# Mutating a minibinder against a pyridoxamine 5'-phosphate oxidase family protein

The binder covered a surface of helix and loop residues on its target, a pyridoxamine 5'-phosphate oxidase family protein from the TACK group. Leucine, methionine, tryptophan and proline made up much of this patch, alongside several charged side chains. All structures and changes in binding were predicted computationally, and none was confirmed by measurement.

Target sequence: MASLPPHVEDVFERSLVALFTTVNSRNEPVTHPMLPLYERGSGRIYFTSSVLFSRKLEHIKRNPKVSVLFSEREFTRCESGDAVLVKGTARVDDSDPSNGWMRFLLLWRRKEPYIDAYLKQRFAFPLFWERAVIEVRPDVVYVWRGGDIDAEPEVYDLRR

Starting binder, 63 residues: MSKKEKLEKLLDIYKRMIKIHSNMESFLESDKEKDPELLQIVKERLADYIEMKEELEEYMKNN

Here is the predicted structure of the unmutated complex.
Amino acid sequence: MASLPPHVEDVFERSLVALFTTVNSRNEPVTHPMLPLYERGSGRIYFTSSVLFSRKLEHIKRNPKVSVLFSEREFTRCESGDAVLVKGTARVDDSDPSNGWMRFLLLWRRKEPYIDAYLKQRFAFPLFWERAVIEVRPDVVYVWRGGDIDAEPEVYDLRR
Amino acid sequence: MSKKEKLEKLLDIYKRMIKIHSNMESFLESDKEKDPELLQIVKERLADYIEMKEELEEYMKNN
């Protein structure tokens, strides 16, 4: 029942981009910049992803080991400048692509107001709005305070 | 692809957009955190897609 420290939750909550890495069928890492969605106290990082041509969903279904990197100061938007690496276990819920992600709609809009442009389009395509939910359970979290990658990181092992 | 197949694909698009926007409307109406501007946008788009679907269905009936 360990909770994450507030400075780590700050990074998850405020970041506009995280580098999400999955492992493909050849055991190669594949990285995508993605919008992290996080609620304080949840202990879980979420992403949504269109179901069209989303190889990362296939990768996760085969191998749930993932990493999430929060390292770009402009994108973490935290005064601390902390960099955070999450090693985690992901799962995909694509059982209801037209609705299963709706619980994240308002959080998504608050982080990326550009979503309004897509909502206002009269001739948008449904595949953008048919989305799977990716849930990441953090297993181990590494924190470089102030982004000082030369220092020893704080380590939070959440598997215990 | 035939004209009929193209029209059926377009009808499918409208039906899927109606489903999505109906779900958005329901979520926004039920959510405790109110966002009336977003709800209005979603209602307008839902009405647009319903109208487009009905117009296409009428065209396909007569052609």
């Amino acid at each position: 029942m360990a909770s994450l420290p507030p400075h780590v939750e700050d990074v998850f909550e405020r970041s506009l981009v995280a580098l999400f890495t999955t492992v493909n069928s050849r055991n190669e890492p594949v990285t995508h910049p993605m919008l992290p969605l996080y609620e304080r106290g949840s202990g879980r990082i979420y992403f949504t992803s269109s179901v069209l041509f989303s190889r990362k969903l296939e990768h996760i279904k085969r191998n749930p080991k993932v990493s999430v990197l929060f390292s770009e100061r402009e994108f973490t938007r935290c005064e601390s400048g902390d960099a955070v690496l999450v090693k985690g276990t992901a799962r995909v819920d694509d059982s209801d692509p037209s609705n299963g992600w709706m619980r994240f709609l308002l959080l998504w809009r608050r982080k990326e107001p550009y979503i309004d442009a897509y909502l206002k389009q009269r001739f948008a395509f449904p595949l953008f709005w048919e989305r799977a939910v990716i849930e990441v359970r953090p297993d181990v979290v590494y924190v470089w305070r102030g982004g000082d990658i030369d220092a020893e990181p704080e380590v939070y092992d959440l598997r215990r | 692809m035939s004209k009929k197949e193209k029209l059926e694909k377009l009808l499918d698009i409208y039906k899927r957009m109606i489903k999505i926007h109906s779900n958005m409307e329901s979520f926004l109406e039920s959510d405790k955190e109110k966002d009336p501007e977003l709800l209005q946008i979603v209602k307008e788009r839902l009405a647009d897609y319903i109208e487009m679907k009905e117009e296409l269905e009428e065209y396909m009936k007569n052609n």

The binder presented two helices and their connecting loop. Each variant was built on the current lead, initially the starting design. Mutations always refer to binder residues.

## M24A+D35L

The M24A+D35L variant was predicted to bind far less strongly than the current lead, and no reliable complex emerged. M24, on helix 1, had rested against the target's W101, M102, L119 and W129, while D35, in the loop, had formed a salt bridge with target R109. Alanine probably left the hydrophobic patch uncovered, and leucine could not supply the charge.

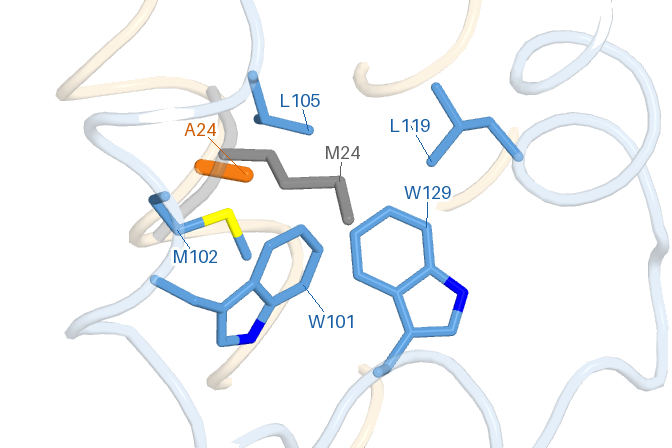
M24A beside target W101, M102, L119 and W129, with the old side chain gray, the new one orange and target residues blue. Here and below, any dashes link polar atoms that lie close in one sampled model; the text counts only contacts that most of the models share.

## I20N+E33V

With I20N+E33V, predicted binding deteriorated sharply, and the binder could not be placed with confidence. I20, on helix 1, had lain against target S98, P126, W129 and E130, and loop residue E33 had paired with target R110. Either burying a polar amide against proline and tryptophan or removing the salt bridge could have been costly.

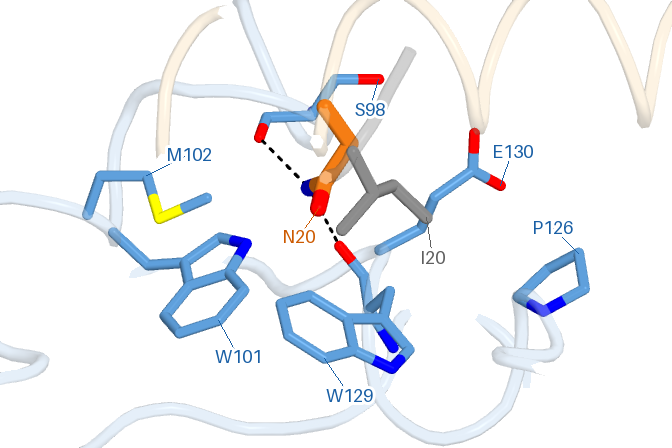
I20N near target S98, P126, W129 and E130.

## E29K+D31N

The E29K+D31N variant was predicted to bind the target better and became the current lead. Position 29, on helix 1, made no lasting target contact as either residue. In the loop, D31 had leaned on target L106, whereas N31 only grazed it, and the binder's E33 picked up contact with that leucine. Removing a negative charge beside a hydrophobic side chain may have helped, but the contacts offered no clear explanation.

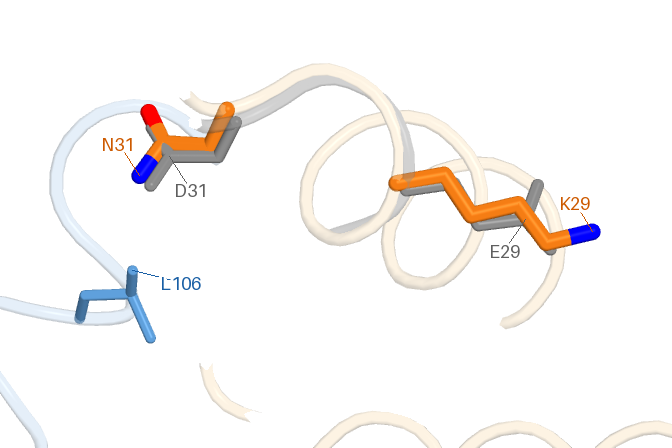
D31N and E29K, with target L106.

## M24Y+R45T

The takeaway for M24Y+R45T was a large drop in predicted binding. Y24 still reached target M102, L105, L119 and W129 but lost W101, perhaps because a rigid ring fitted less well than flexible methionine. On helix 2, R45 had lain against target K120, close to the like charge of R122; T45 touched R122 instead. The binder's L28 and E33 lost target L106, and a new salt bridge from its E44 to R122 did not compensate.

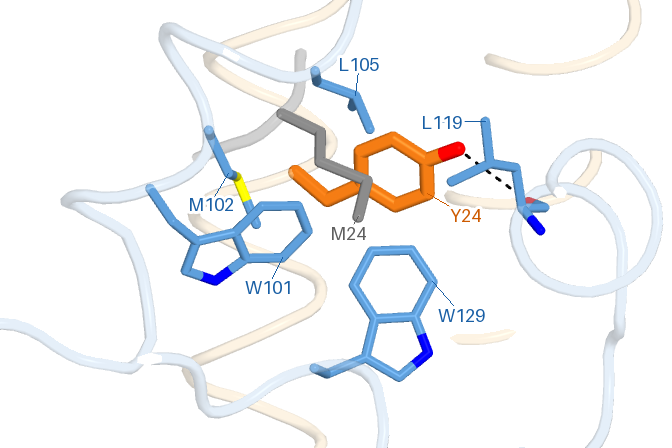
M24Y among target W101, M102, L105, L119 and W129.

## E33K+R45L

The E33K+R45L variant was expected to bind much less strongly than the current lead, and its position on the target was uncertain. E33 had touched target L106 and paired with R110, so lysine presumably turned attraction into repulsion. Leucine at 45 removed a positive charge near target R122, but any benefit was not enough.

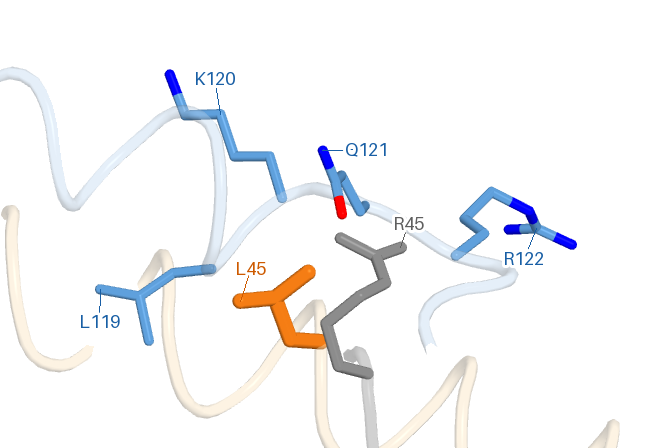
R45L laid onto the earlier design's pose, near target L119, K120, Q121 and R122.

## L28E+R45K

With L28E+R45K, predicted binding fell steeply. L28, on helix 1, had met target L105 and L106, but E28 held neither, consistent with a carboxylate being a poor partner for leucines. K45 hydrogen-bonded to the backbone of target Q121 in place of arginine's contact with K120. The salt bridge between binder D48 and target R122 also disappeared.

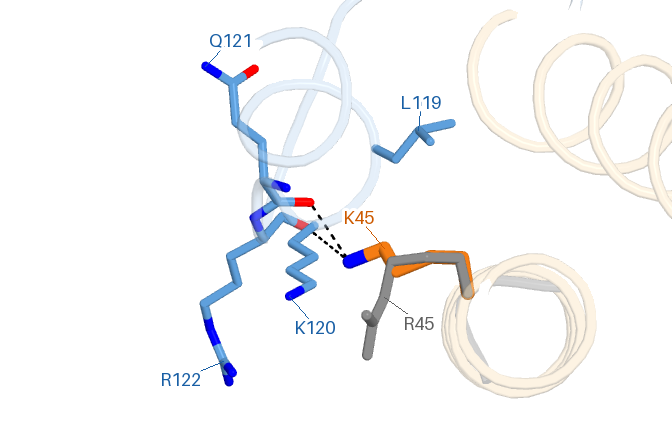
R45K beside target L119, K120, Q121 and R122.

## M24T+D35Q

The M24T+D35Q variant was predicted to bind worse. T24 kept only target M102, giving up W101, L105, L119 and W129, so threonine appeared too short to span the patch. Q35 stayed against target L106 but replaced the salt bridge to R109 with a hydrogen bond, probably a weaker link.

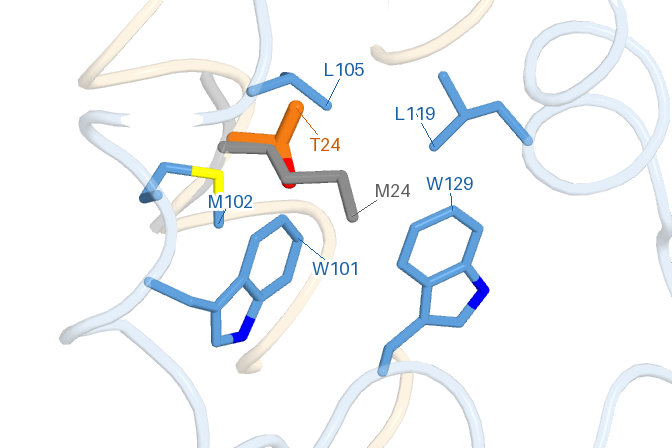
M24T with target W101, M102, L105, L119 and W129.

## K9I+Y49F

For K9I+Y49F, predicted binding improved, and this variant became the current lead, retaining E29K+D31N. Position 9, on helix 1, had no persistent target contact before or after. On helix 2, Y49 had hydrogen-bonded to the backbone of target R122 and A124; F49, lacking the hydroxyl, settled against the same residues.

The binder's I13 and Y14 also gained contact with A124, and R45 hydrogen-bonded to the backbone of target K120. A nonpolar ring may have let both helices sit more snugly on this target loop, although K9I could also have contributed.

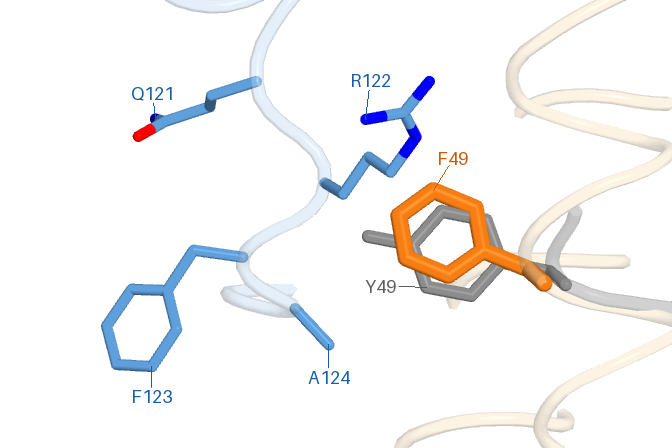
Y49F beside target Q121, R122, F123 and A124.

## I13V+L38N

The I13V+L38N variant was predicted to bind far less strongly than the current lead and gave no dependable docked structure. I13, on helix 1, had touched target A124 and P126, while L38, on helix 2, had nestled among target L105, R109 and L119. Valine shortened one hydrophobic contact and asparagine made the other polar, plausibly loosening both helices.

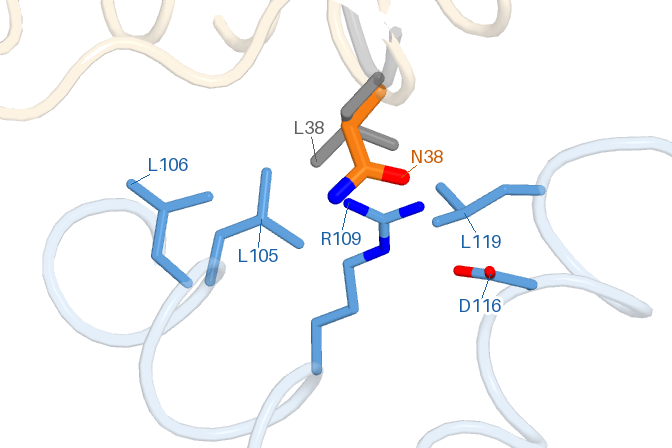
L38N laid onto the earlier design's pose, near target L105, R109 and L119.

## F27Y+F49Y

With F27Y+F49Y, predicted binding deteriorated. On helix 1, Y27 kept phenylalanine's contacts with target M102, R103, L105 and L106 and added a hydrogen bond to the R103 backbone. Y49 traded its nonpolar contacts with target R122 and A124 for contact with F123 and a hydrogen bond to the A124 backbone.

The binder's I13 and Y14 lost A124 again, supporting the idea that phenylalanine at 49 seated that region better. Hydroxyls give up bonds to water on entering an interface, so new hydrogen bonds need not bring a net gain.

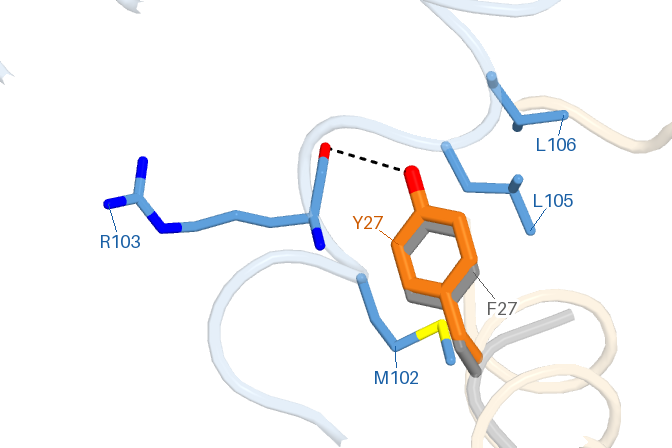
F27Y against target M102, R103, L105 and L106.

## F27L+L28V

The F27L+L28V variant was expected to bind the target worse. L27 retained target M102 and L105 but not R103 or L106, and V28 no longer reached L106. The binder's E33 also lost L106 and its salt bridge with R110. Both replacements stayed hydrophobic, suggesting that size mattered along this target helix too.

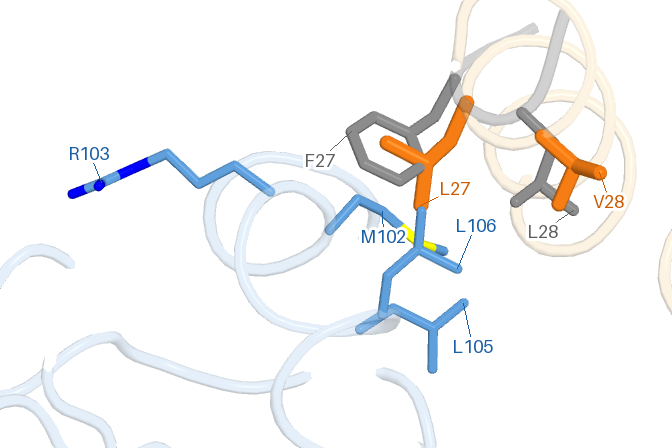
F27L and L28V, with target M102, R103, L105 and L106.

## L38R+F49M

The result for L38R+F49M was a large loss of predicted binding, with no trustworthy arrangement of the complex. Arginine put a positive charge where L38 had met target L105, L119 and the positively charged R109, a likely mismatch. Methionine removed the flat ring that had lain against target R122 and A124.

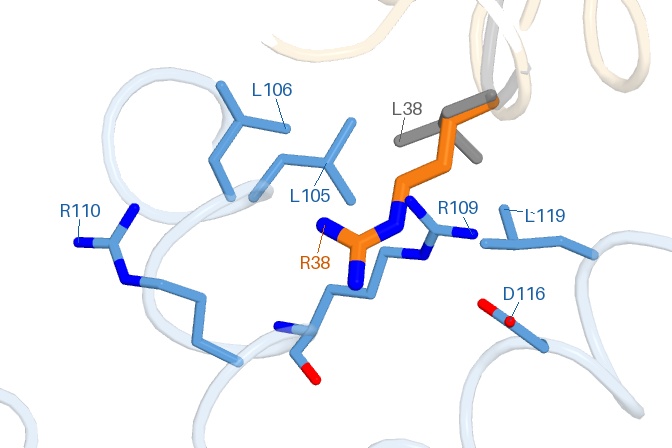
L38R laid onto the earlier design's pose, near target L105, R109, R110 and L119.

## L38Y+D48W

The L38Y+D48W variant was predicted to bind less strongly than the current lead. Y38 preserved leucine's contacts with target L105, R109 and L119 and added L106. On helix 2, W48 lay against target R122, replacing the salt bridge made by D48. Nearby, the binder's I41 lost target K120, and the hydrogen bond from R45 moved from the K120 backbone to that of L119. The lost charge pair or a shift caused by the bulkier rings may have outweighed the added contact.

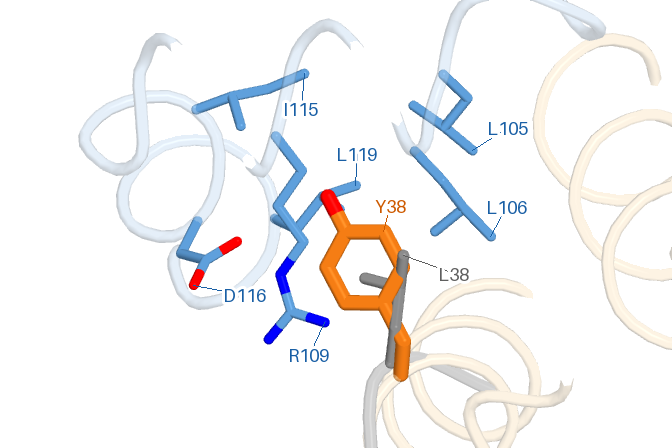
L38Y among target L105, L106, R109 and L119.

## R16F+D48Y

With R16F+D48Y, predicted binding dropped far below that of the current lead. On helix 1, F16 still touched target P126 but could not make arginine's salt bridge with E130. Y48 lost the bridge to target R122 and found no lasting partner. The binder's I13 and Y14 also came away from target A124. Aromatic rings seemed poor substitutes for these charge pairs.

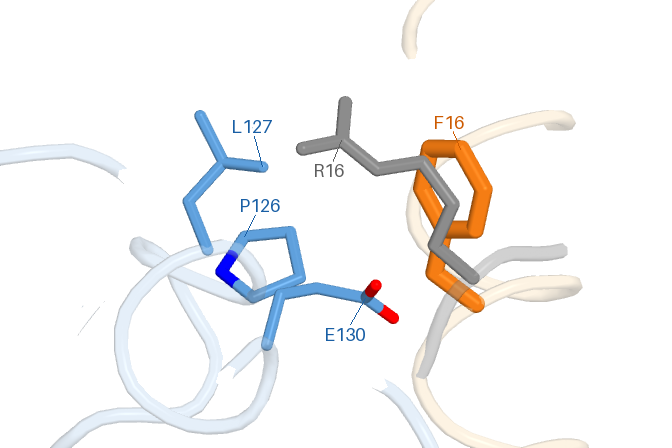
R16F near target P126, L127 and E130.

## M24I+F27Y

The M24I+F27Y variant was predicted to bind worse. Like threonine before it, isoleucine at 24 touched only target M102, losing W101, L119 and W129. Both residues branch near the backbone and probably lacked methionine's reach. Y27 again kept its neighbors and hydrogen-bonded to the backbone of target R103, without rescuing the variant.

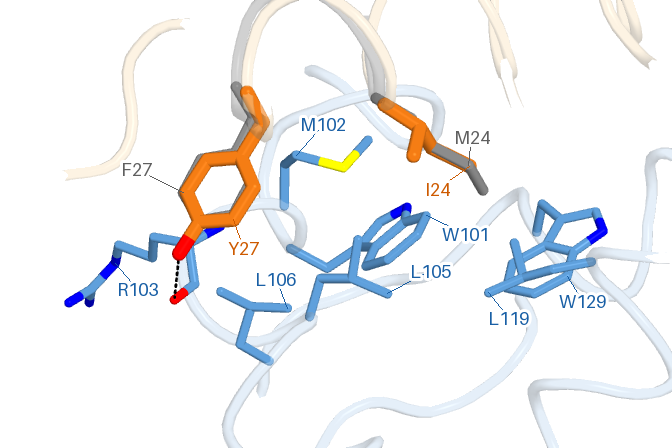
F27Y and M24I, with target W101, M102, R103, L106, L119 and W129.

## L28W+E33A

For L28W+E33A, predicted binding deteriorated greatly, and no binding position could be assigned with confidence. Both original residues had touched target L106, and E33 had also paired with R110. Tryptophan may have crowded this site, while alanine removed the charge pair.

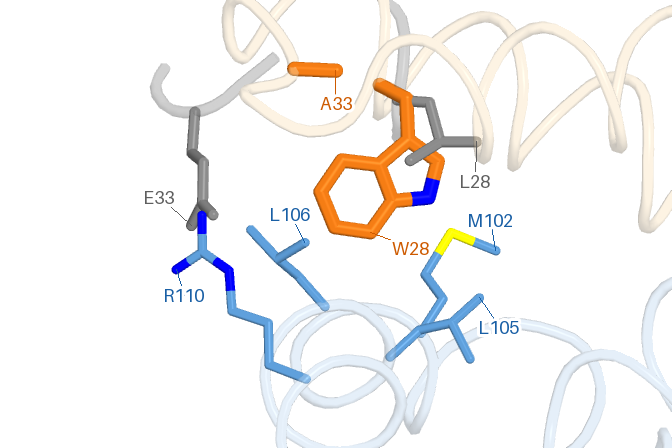
L28W and E33A, with target M102, L105, L106 and R110.

## M24L+D48V

The M24L+D48V variant was expected to bind much less strongly than the current lead and yielded no credible complex. Leucine, though similar to methionine in size, is branched and may not have fitted among target W101, M102, L119 and W129. Valine also eliminated the salt bridge to target R122, so leucine could not be judged alone.

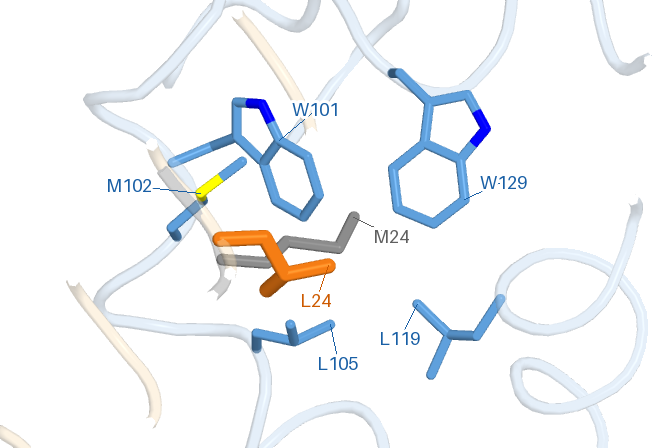
M24L among target W101, M102, L119 and W129.

## I13T+L38Q

With I13T+L38Q, predicted binding declined sharply, and the binder's placement was unresolved. Threonine brought a hydroxyl to where I13 had met target A124 and P126, and glutamine brought an amide to the L38 site between target L105, R109 and L119. As with I13V+L38N, weakened hydrophobic contacts on both helices were a plausible cause.

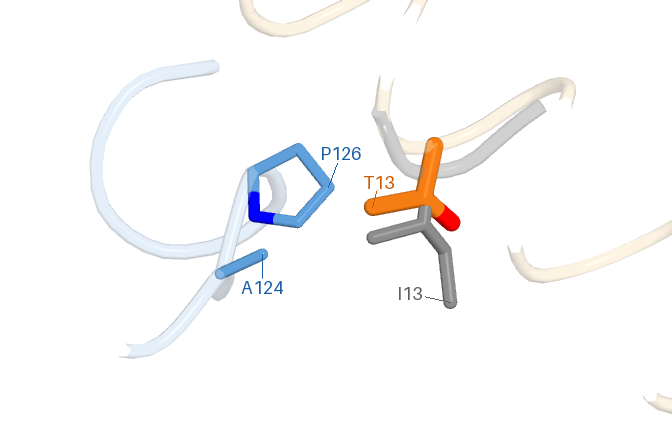
I13T laid onto the earlier design's pose, beside target A124 and P126.

## The final design and what this target wants

The best design carried K9I+E29K+D31N+Y49F. It was predicted to bind far better than the starting design, with a confidently modelled interface.

Final sequence: MSKKEKLEILLDIYKRMIKIHSNMESFLKSNKEKDPELLQIVKERLADFIEMKEELEEYMKNN

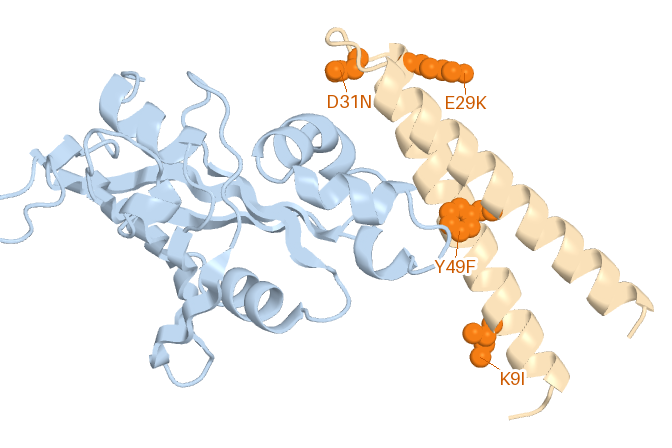
The whole final complex, with the target pale blue, the binder pale orange and side chains that differ from the start as orange spheres.

Because mutations came in pairs, preferences at single positions remained inferences. The predictions favored a hydrophobic center. On the binder, that meant long, flexible M24 reaching target W101, M102, L119 and W129; aromatic F27 and medium-sized L28 along the helix bearing L106; and L38 against L105, R109 and L119. I13, M17 and I20 covered the region around target P126, and phenylalanine was favored at 49, beside target R122 and A124.

Around this center, the predictions favored complementary charges: binder R16 with target E130, E33 with R110, D35 with R109 and D48 with R122. Binder N23 hydrogen-bonded to target S98 and, like M17, was never mutated. R45 was retained despite the nearby positive charge of target R122, since every variant replacing it had much poorer predicted binding.

The predictions argued against shrinking the central side chains, making them polar or charged, enlarging them with bulky rings, or trading salt bridges for hydrophobic residues. An extra hydrogen bond did not make up for such losses, and the favored changes left both the hydrophobic center and its surrounding charge pairs intact.